Interviewer: What is the target?

Designer: A terminase from Comamonadaceae, or possibly one domain of it. The binder is a nanobody.

Interviewer: Here is the target sequence: MMNSPFMQHMARVSAEREAITSGGGPMSGSAYEMVLAQLYEHTQTLKAIQSVERKVEVKRGMLADYSAYLEGVLAADTGAADQVVTTLMVWHIDAASYDTALQLADYIVRHKLSLPDRFERNVATLLVEEFGEAALKGRMEPGEAGLILAKVAEMTDPLDAHDQARAKLYKAMGYALADRLQDAESDYKTLSLEQAQGAHALLTRALELHAQIGVKKDLERLERRVKELTPPDPST

And the starting nanobody: EVQLVESGGGLVQTGDSLRLSCAASGSGSVFLSSAWFRQAPGKQRELVARVMIFGSIYYADFAKVRFTISRDTAKQTVYLQMSSLRPEDTAVYYCAVKIFGRLYWGQGTQVTVSS

This is the structural model for those sequences.
């Protein structure tokens, strides 16, 4: 049974009203409880699935059921503690729905919401690791990856995250800047000075955070490219 | 360590132009974002313009038409070109850059626009 535009509108308005009423406290109300019950049922369905790849496919099919609720909560922007919002942020990342994932992440970070305990990571660590990994595995459109990753970096920069997880983000950003995400065998010979210097700095930082991140060959090639593009210093 | 030095401020007349520069000293690190802020006497510091590592630019509403932010990566320098200056633009202008979880500020340069 498909939700009508009227029912979607009412769900959106109810979620917004309940978020306003809840303020900065725990989310409450009949619309929230209904969506939370749906979240429980969907979580049970996902637990019955063994294949990670199939779990992601099923998860993607579930996202639309939450859209009106999420729109209402985001519009209110009150930061009520909300297990639906935090869980759906993770599900949108898993499903490669990055625009919505970033909207939810911005809300969660600005309001300092915590992830449910079952995710076993703080928000900052999850964000840098999952977005970084998604980019490195080719799940992002190459032309959009840099913008997505820059948004994640900006919102997580002041936050505490595991070094190895943050190293993945910086590696992914370095690869995005160096056009490496779409060309795994790049030798960097076409990069501008800005690209080569920026990628080198990002990959250097990733290596500092995680010695096993696997960028040493990239750094050697980038150093060569920078040297090619930089005139010798006449004062030395 | 990164140090930022602003220059190009001064006393000018309404309608004049100024170009502010912010030179970074230190290693050739990457700026995840570069920005100009301003603070008028008795007011809170407010964003003027920001440029992100992948090229996205944001301007505050008051700056969108009259100001241009740019950068020169080879010189490690961030610029703010200001035109059609007005007395309400009078403020100390600060450069700010973000590098790997750290935010660096310059000491500021005074811009004074007389009537």
């Amino acid at each position: 049974m498909m939700n009508s535009p009227f029912m979607q509108h009412m769900a959106r308005v109810s979620a917004e009203r309940e978020a306003i009423t809840s303020g900065g406290g725990p989310m409450s109300g009949s619309a929230y409880e209904m969506v939370l019950a749906q979240l429980y049922e969907h979580t049970q369905t996902l637990k019955a699935i063994q294949s990670v790849e199939r779990k992601v496919e099923v998860k993607r099919g579930m996202l639309a059921d939450y859209s009106a609720y999420l729109e209402g909560v985001l519009a209110a922007d009150t930061g009520a503690a909300d297990q639906v919002v935090t869980t759906l942020m993770v599900w949108h990342i898993d499903a490669a729905s990055y625009d919505t994932a970033l909207q939810l992440a911005d809300y969660i970070v600005r309001h300092k919401l915590s992830l449910p305990d079952r995710f076993e990571r703080n928000v900052a660590t999850l964000l840098v690791e999952e977005f970084g990994e998604a980019a490195l595995k080719g799940r992002m459109e190459p032309g959009e990856a840099g913008l997505i990753l820059a948004k994640v970096a900006e919102m997580t920069d002041p936050l505490d995250a595991h070094d190895q997880a943050r190293a993945k983000l910086y590696k992914a950003m370095g690869y995005a800047l160096a056009d490496r995400l779409q060309d795994a065998e790049s030798d960097y010979k076409t990069l501008s000075l800005e690209q080569a210097q920026g990628a080198h700095a990002l990959l250097t930082r990733a290596l500092e955070l995680h010695a096993q991140i696997g960028v040493k060959k990239d750094l050697e090639r980038l150093e060569r490219r920078v040297k090619e593009l930089t005139p010798p210093d006449p004062s030395t | 360590e990164v140090q930022l030095v602003e220059s190009g401020g001064g006393l000018v007349q309404t309608g004049d132009s100024l170009r502010l520069s912010c030179a970074a000293s230190g290693s050739g690190s990457v700026f995840l974002s570069s920005a100009w802020f301003r603070q008028a006497p008795g007011k809170q510091r407010e964003l003027v313009a920001r440029v992100m590592i992948f090229g996205s630019i944001y301007y505050a509403d008051f700056a969108k038409v009259r100001f241009t932010i740019s950068r020169d990566t080879a010189k490690q320098t961030v610029y703010l070109q200001m035109s059609s200056l007005r007395p309400e633009d009078t403020a100390v202008y600060y450069c700010a850059v973000k590098i790997f979880g750290r935010l660096y500020w310059g000491q500021g340069t005074q811009v004074t626009v007389s009537s």

Where do they meet?

Designer: On a helical surface that mixes hydrophobic and charged side chains. I number each chain sequentially, without an antibody scheme. The binder's F54 in CDR2 lies against the target's G146, A150, M173, A176 and L177. Its V30 in CDR1 and F100 in CDR3 share the target's A201 and L202, while its R50 and R71 form salt bridges with E154 and E194. All the structures and outcomes here are computed, and none is experimentally measured.

Interviewer: Does the first mutant, I53→V + F100→Y, weaken the interaction?

Designer: Yes, the predicted loss is large. The binder's I53 only grazes the target's A150, M173, L177 and L202, while F100 rests against Y170, A201, L202 and R205. The mutant has no reliable docked arrangement, so I can't describe new contacts. Shortening one side chain or adding a hydroxyl to the other could be responsible. The starting sequence remains the working design.

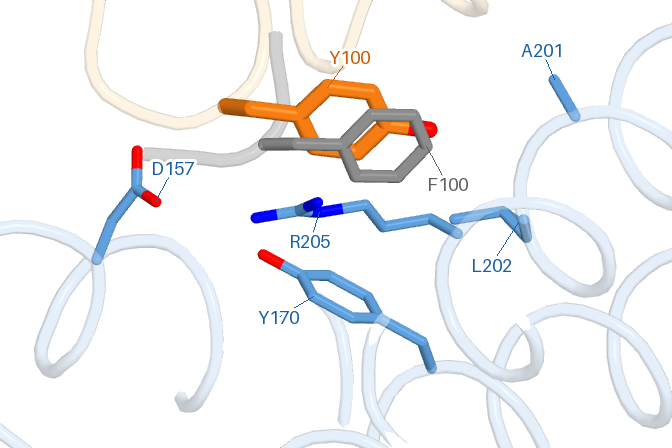
F100→Y near the target's D157, Y170, A201, L202 and R205, with the old side chain gray, the new one orange and target residues blue. Here and below, any dashes link polar atoms that lie close in one sampled model; the text goes by what most predictions agree on, which may be fewer bonds.

Interviewer: My colleague thinks K98→N binds more poorly than the working design. Is that true?

Designer: No, it is predicted to bind more strongly. The CDR3 lysine hardly reaches the target's E154 and D157, whereas asparagine hydrogen-bonds to D157. A short, well-placed amide seems more useful than a flexible positive charge that forms no salt bridge. N98 joins the working design.

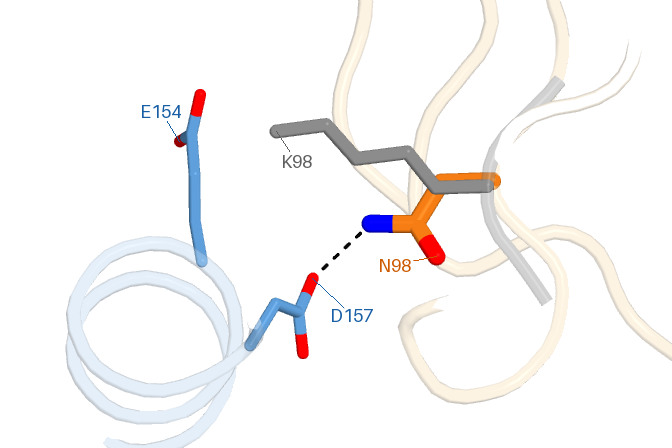
K98→N beside the target's E154 and D157.

Interviewer: Is G101→A a gain or a loss?

Designer: A predicted loss. This CDR3 glycine now only brushes the target's D157 and Y170, and alanine presses against D157. A methyl group offers little to a carboxylate, though that alone doesn't establish the cause. Glycine stays.

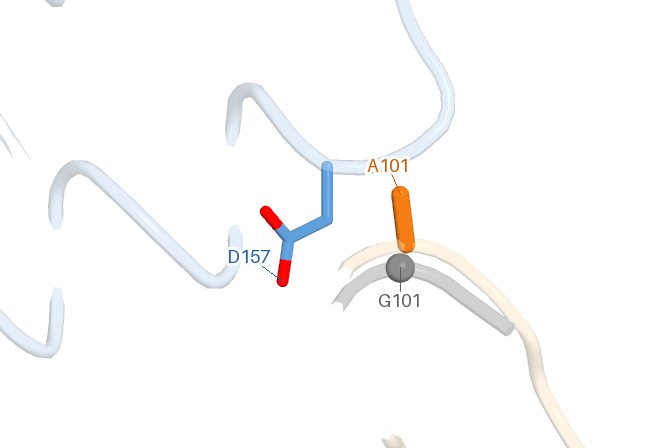
G101→A beside the target's D157.

Interviewer: Does F54→Y + G101→P weaken the interaction?

Designer: Yes, severely, in the prediction. The binder's F54 sits against the target's G146, M173, A176 and L177, and G101 lies lightly against D157 and Y170. With both replaced, no dependable complex emerges. Tyrosine may bring a hydroxyl into nonpolar surroundings, and proline may constrain CDR3, but their effects can't be separated. Neither is kept.

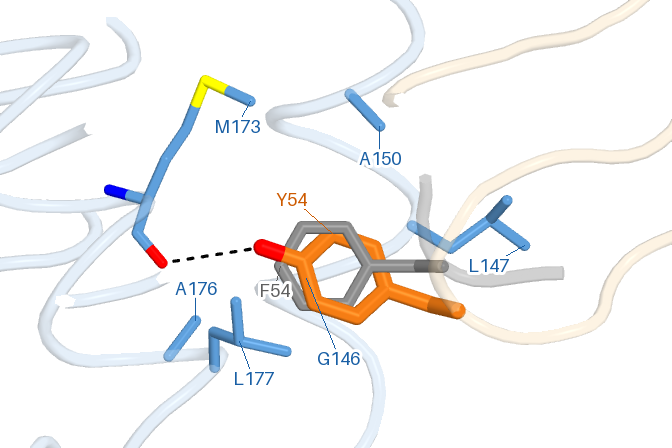
F54→Y among the target's G146, L147, A150, M173, A176 and L177.

Interviewer: My colleague expects poorer binding from I53→L. Do you agree?

Designer: No, predicted binding is stronger. Isoleucine in this CDR2 position skims the target's A150, M173 and L202, and leucine skims only M173 and L202. The binder's framework T73 also loses contact with the target's E194. Those contacts don't explain the gain, although leucine's shape may suit the loop better. The working design takes L53.

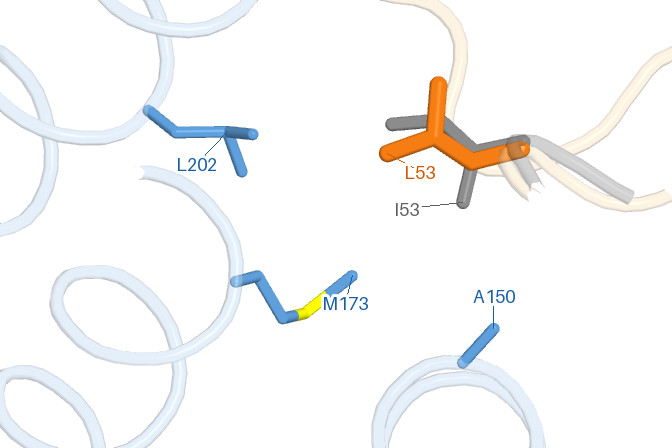
I53→L near the target's A150, M173 and L202.

Interviewer: Would you call M52→L + S56→N a gain or a loss?

Designer: A gain, by the prediction. Both are in CDR2. Methionine lies against the target's E154, while leucine reaches A150 as well. Serine scarcely meets the target's L147, while asparagine nestles against it and hydrogen-bonds to its backbone. The binder's F54 also picks up A150. The loop appears to sit more snugly, though I can't credit either replacement alone. Both are carried forward.

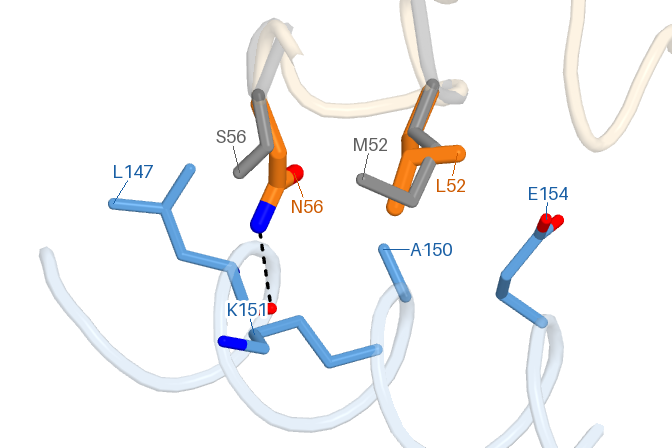
M52→L + S56→N beside the target's L147, A150, K151 and E154.

Interviewer: Does L53→S weaken the interaction?

Designer: Yes, it is predicted to. Leucine's faint contacts with the target's M173 and L202 give way to serine's faint contacts with A150 and M173. The binder's A74 gains the target's E194, but its V30 loses G198. I infer that a larger nonpolar residue here helps seat the surrounding loops, despite touching little itself. L53 stays.

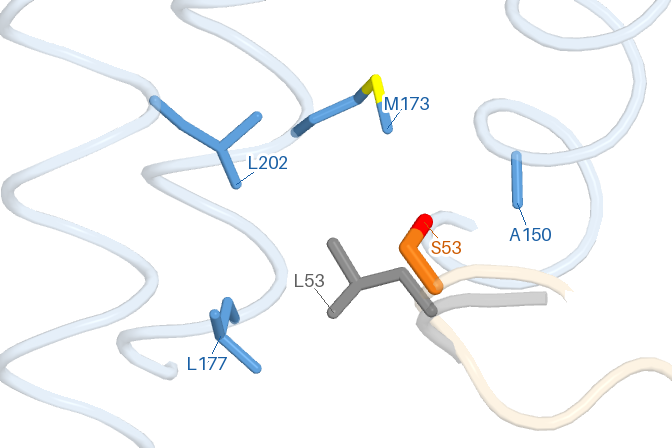
L53→S near the target's A150, M173, L177 and L202.

Interviewer: Is my colleague right that L52→I binds more poorly?

Designer: Yes, far more poorly, as modelled. Both isomers contact the target's A150 and E154, but the binder's neighbouring residues suffer. R50 loses its packing against E154, F54 loses A150, and N56 loses its hydrogen bond to the L147 backbone. Isoleucine branches closer to the main chain, which may disturb how CDR2 sits. The working design keeps leucine.

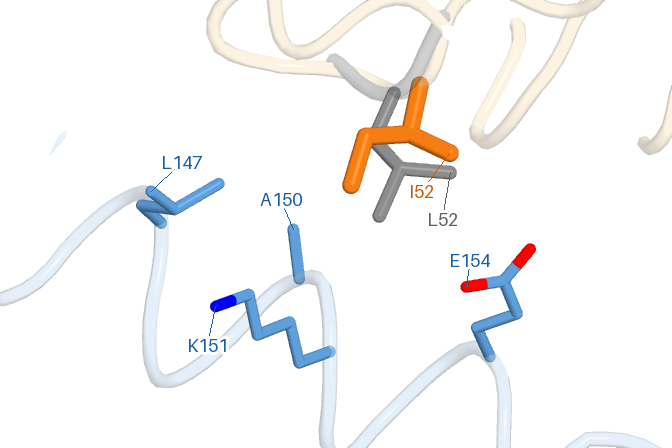
L52→I beside the target's L147, A150, K151 and E154.

Interviewer: Is R102→T a gain or a loss?

Designer: Seemingly neither, with predicted binding about the same. Neither residue makes lasting contact with the target from this CDR3 position, which probably explains why removing the charge matters so little. R102 remains.

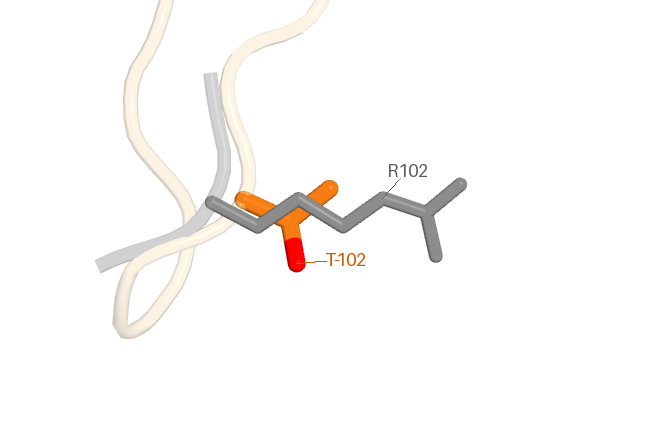
R102→T, with no target residue close enough to be drawn.

Interviewer: Does L52→D weaken the interaction?

Designer: Yes, the computed loss is large. Leucine lies against the target's A150 and E154, whereas aspartate only grazes A150. The binder's L53 settles onto L177 and L202, but V30 loses L202, F54 loses L147, and N56 again loses its backbone hydrogen bond. Aspartate removes nonpolar surface and puts a negative charge near the target's E154, and both plausibly hurt. Together with isoleucine, this suggests that shape and chemistry each matter here. L52 stays.

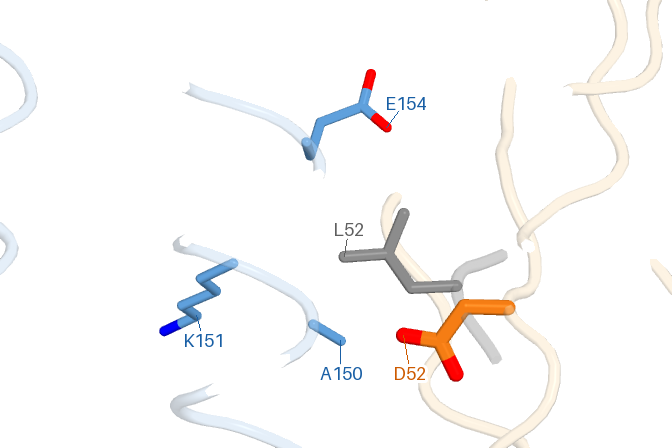
L52→D near the target's A150, K151 and E154.

Interviewer: My colleague suspects that V30→I + R102→T binds more poorly. Does it?

Designer: No, predicted binding is comparable. In CDR1, isoleucine covers the same target residues as valine: G198, A201 and L202. The binder's position 102 still has no stable partner. Since R102→T alone is neutral, the extra carbon at 30 seems tolerated without adding anything. The working design is unchanged.

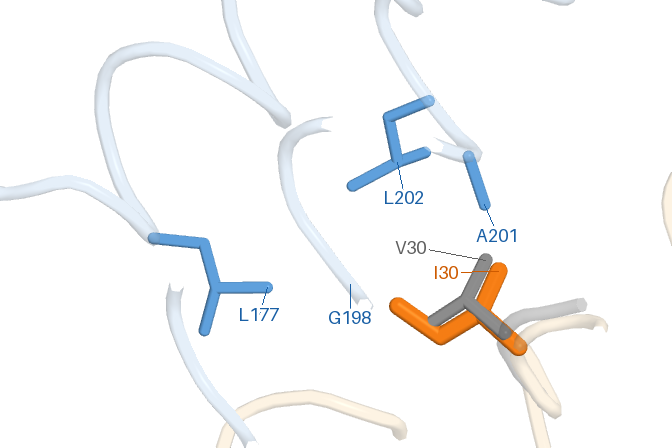
V30→I near the target's L177, G198, A201 and L202.

Interviewer: Does G101→E come out as a gain or a loss?

Designer: A wash, in the prediction. Glycine just brushes the target's D157. Glutamate makes a backbone hydrogen bond to D157, lies against R166 and Y170, hydrogen-bonds to Y170 and forms a salt bridge with R205. It also brings its negative charge close to D157, which may cancel those benefits. Because glutamate fits, the loss with alanine is unlikely to be simple lack of room. Glycine is retained.

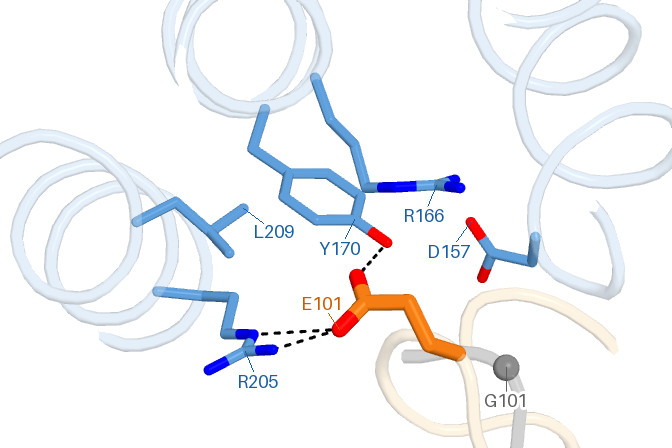
G101→E among the target's D157, R166, Y170, R205 and L209.

Interviewer: Does S33→L weaken the interaction?

Designer: No, the predicted interaction is essentially unaffected. The CDR1 serine hardly meets the target's E154, while leucine rests against it, and the binder's G101 gains a backbone hydrogen bond to D157. Covering a charged residue with a hydrophobic one may simply offer little. S33 stays.

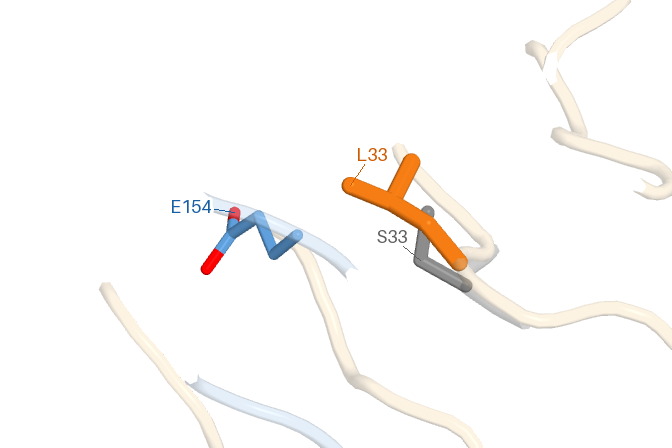
S33→L beside the target's E154.

Interviewer: My colleague thinks R50→N binds more poorly. What is your view?

Designer: Binding is expected to be comparable. The CDR2 arginine lies along the target's E154 and forms a salt bridge with it, while asparagine makes a hydrogen bond to the same residue. A neutral polar partner apparently serves about as well. The working design keeps R50.

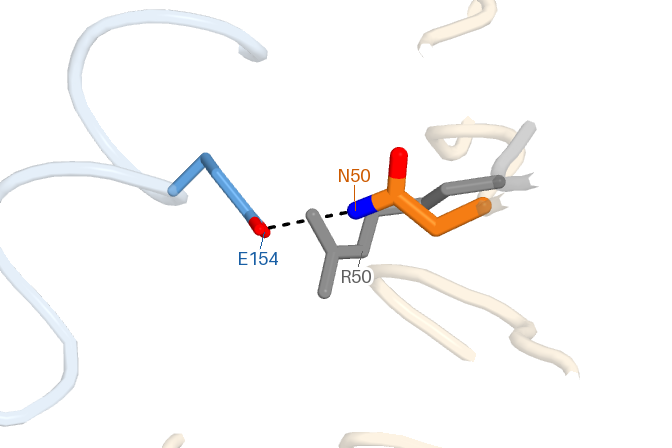
R50→N beside the target's E154.

Interviewer: Which design is best overall?

Designer: The one carrying M52→L + I53→L + S56→N + K98→N. It is predicted to bind far better than the start, with a confidently modelled interface.

Its sequence is: EVQLVESGGGLVQTGDSLRLSCAASGSGSVFLSSAWFRQAPGKQRELVARVLLFGNIYYADFAKVRFTISRDTAKQTVYLQMSSLRPEDTAVYYCAVNIFGRLYWGQGTQVTVSS

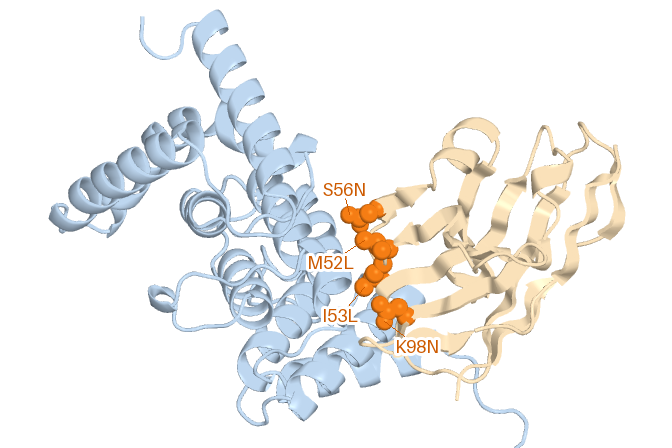
The whole final complex, with the target pale blue, the binder pale orange and side chains that differ from the start shown as orange spheres.

Interviewer: So what does this target want from a binder?

Designer: The predictions favor a hydrophobic core with short polar side chains around it. The binder's F54 covers the target's patch from G146, L147 and A150 across to M173, A176 and L177. F100 lies on Y170, L202 and R205, L32 also meets Y170, and valine or isoleucine at 30 covers G198, A201 and L202.

In CDR2, the predictions favor leucine at both 52 and 53, with asparagine at 56 reaching the target's L147 backbone, although its benefit appears only alongside L52. The target's acidic residues suit hydrogen-bond donors: asparagine at 98 for D157, and arginine or asparagine at 50 for E154. Positions 33 and 102 tolerate the replacements tried, and 101 accepts glycine or glutamate.

They disfavor isoleucine or aspartate at 52, serine at 53 and alanine at 101. Tyrosine at 54 or 100, valine at 53 and proline at 101 deserve caution, though each appears only within a badly faring pair. Extra contacts alone don't ensure a predicted gain, so check what a replacement does to its neighbours' contacts as well as its own.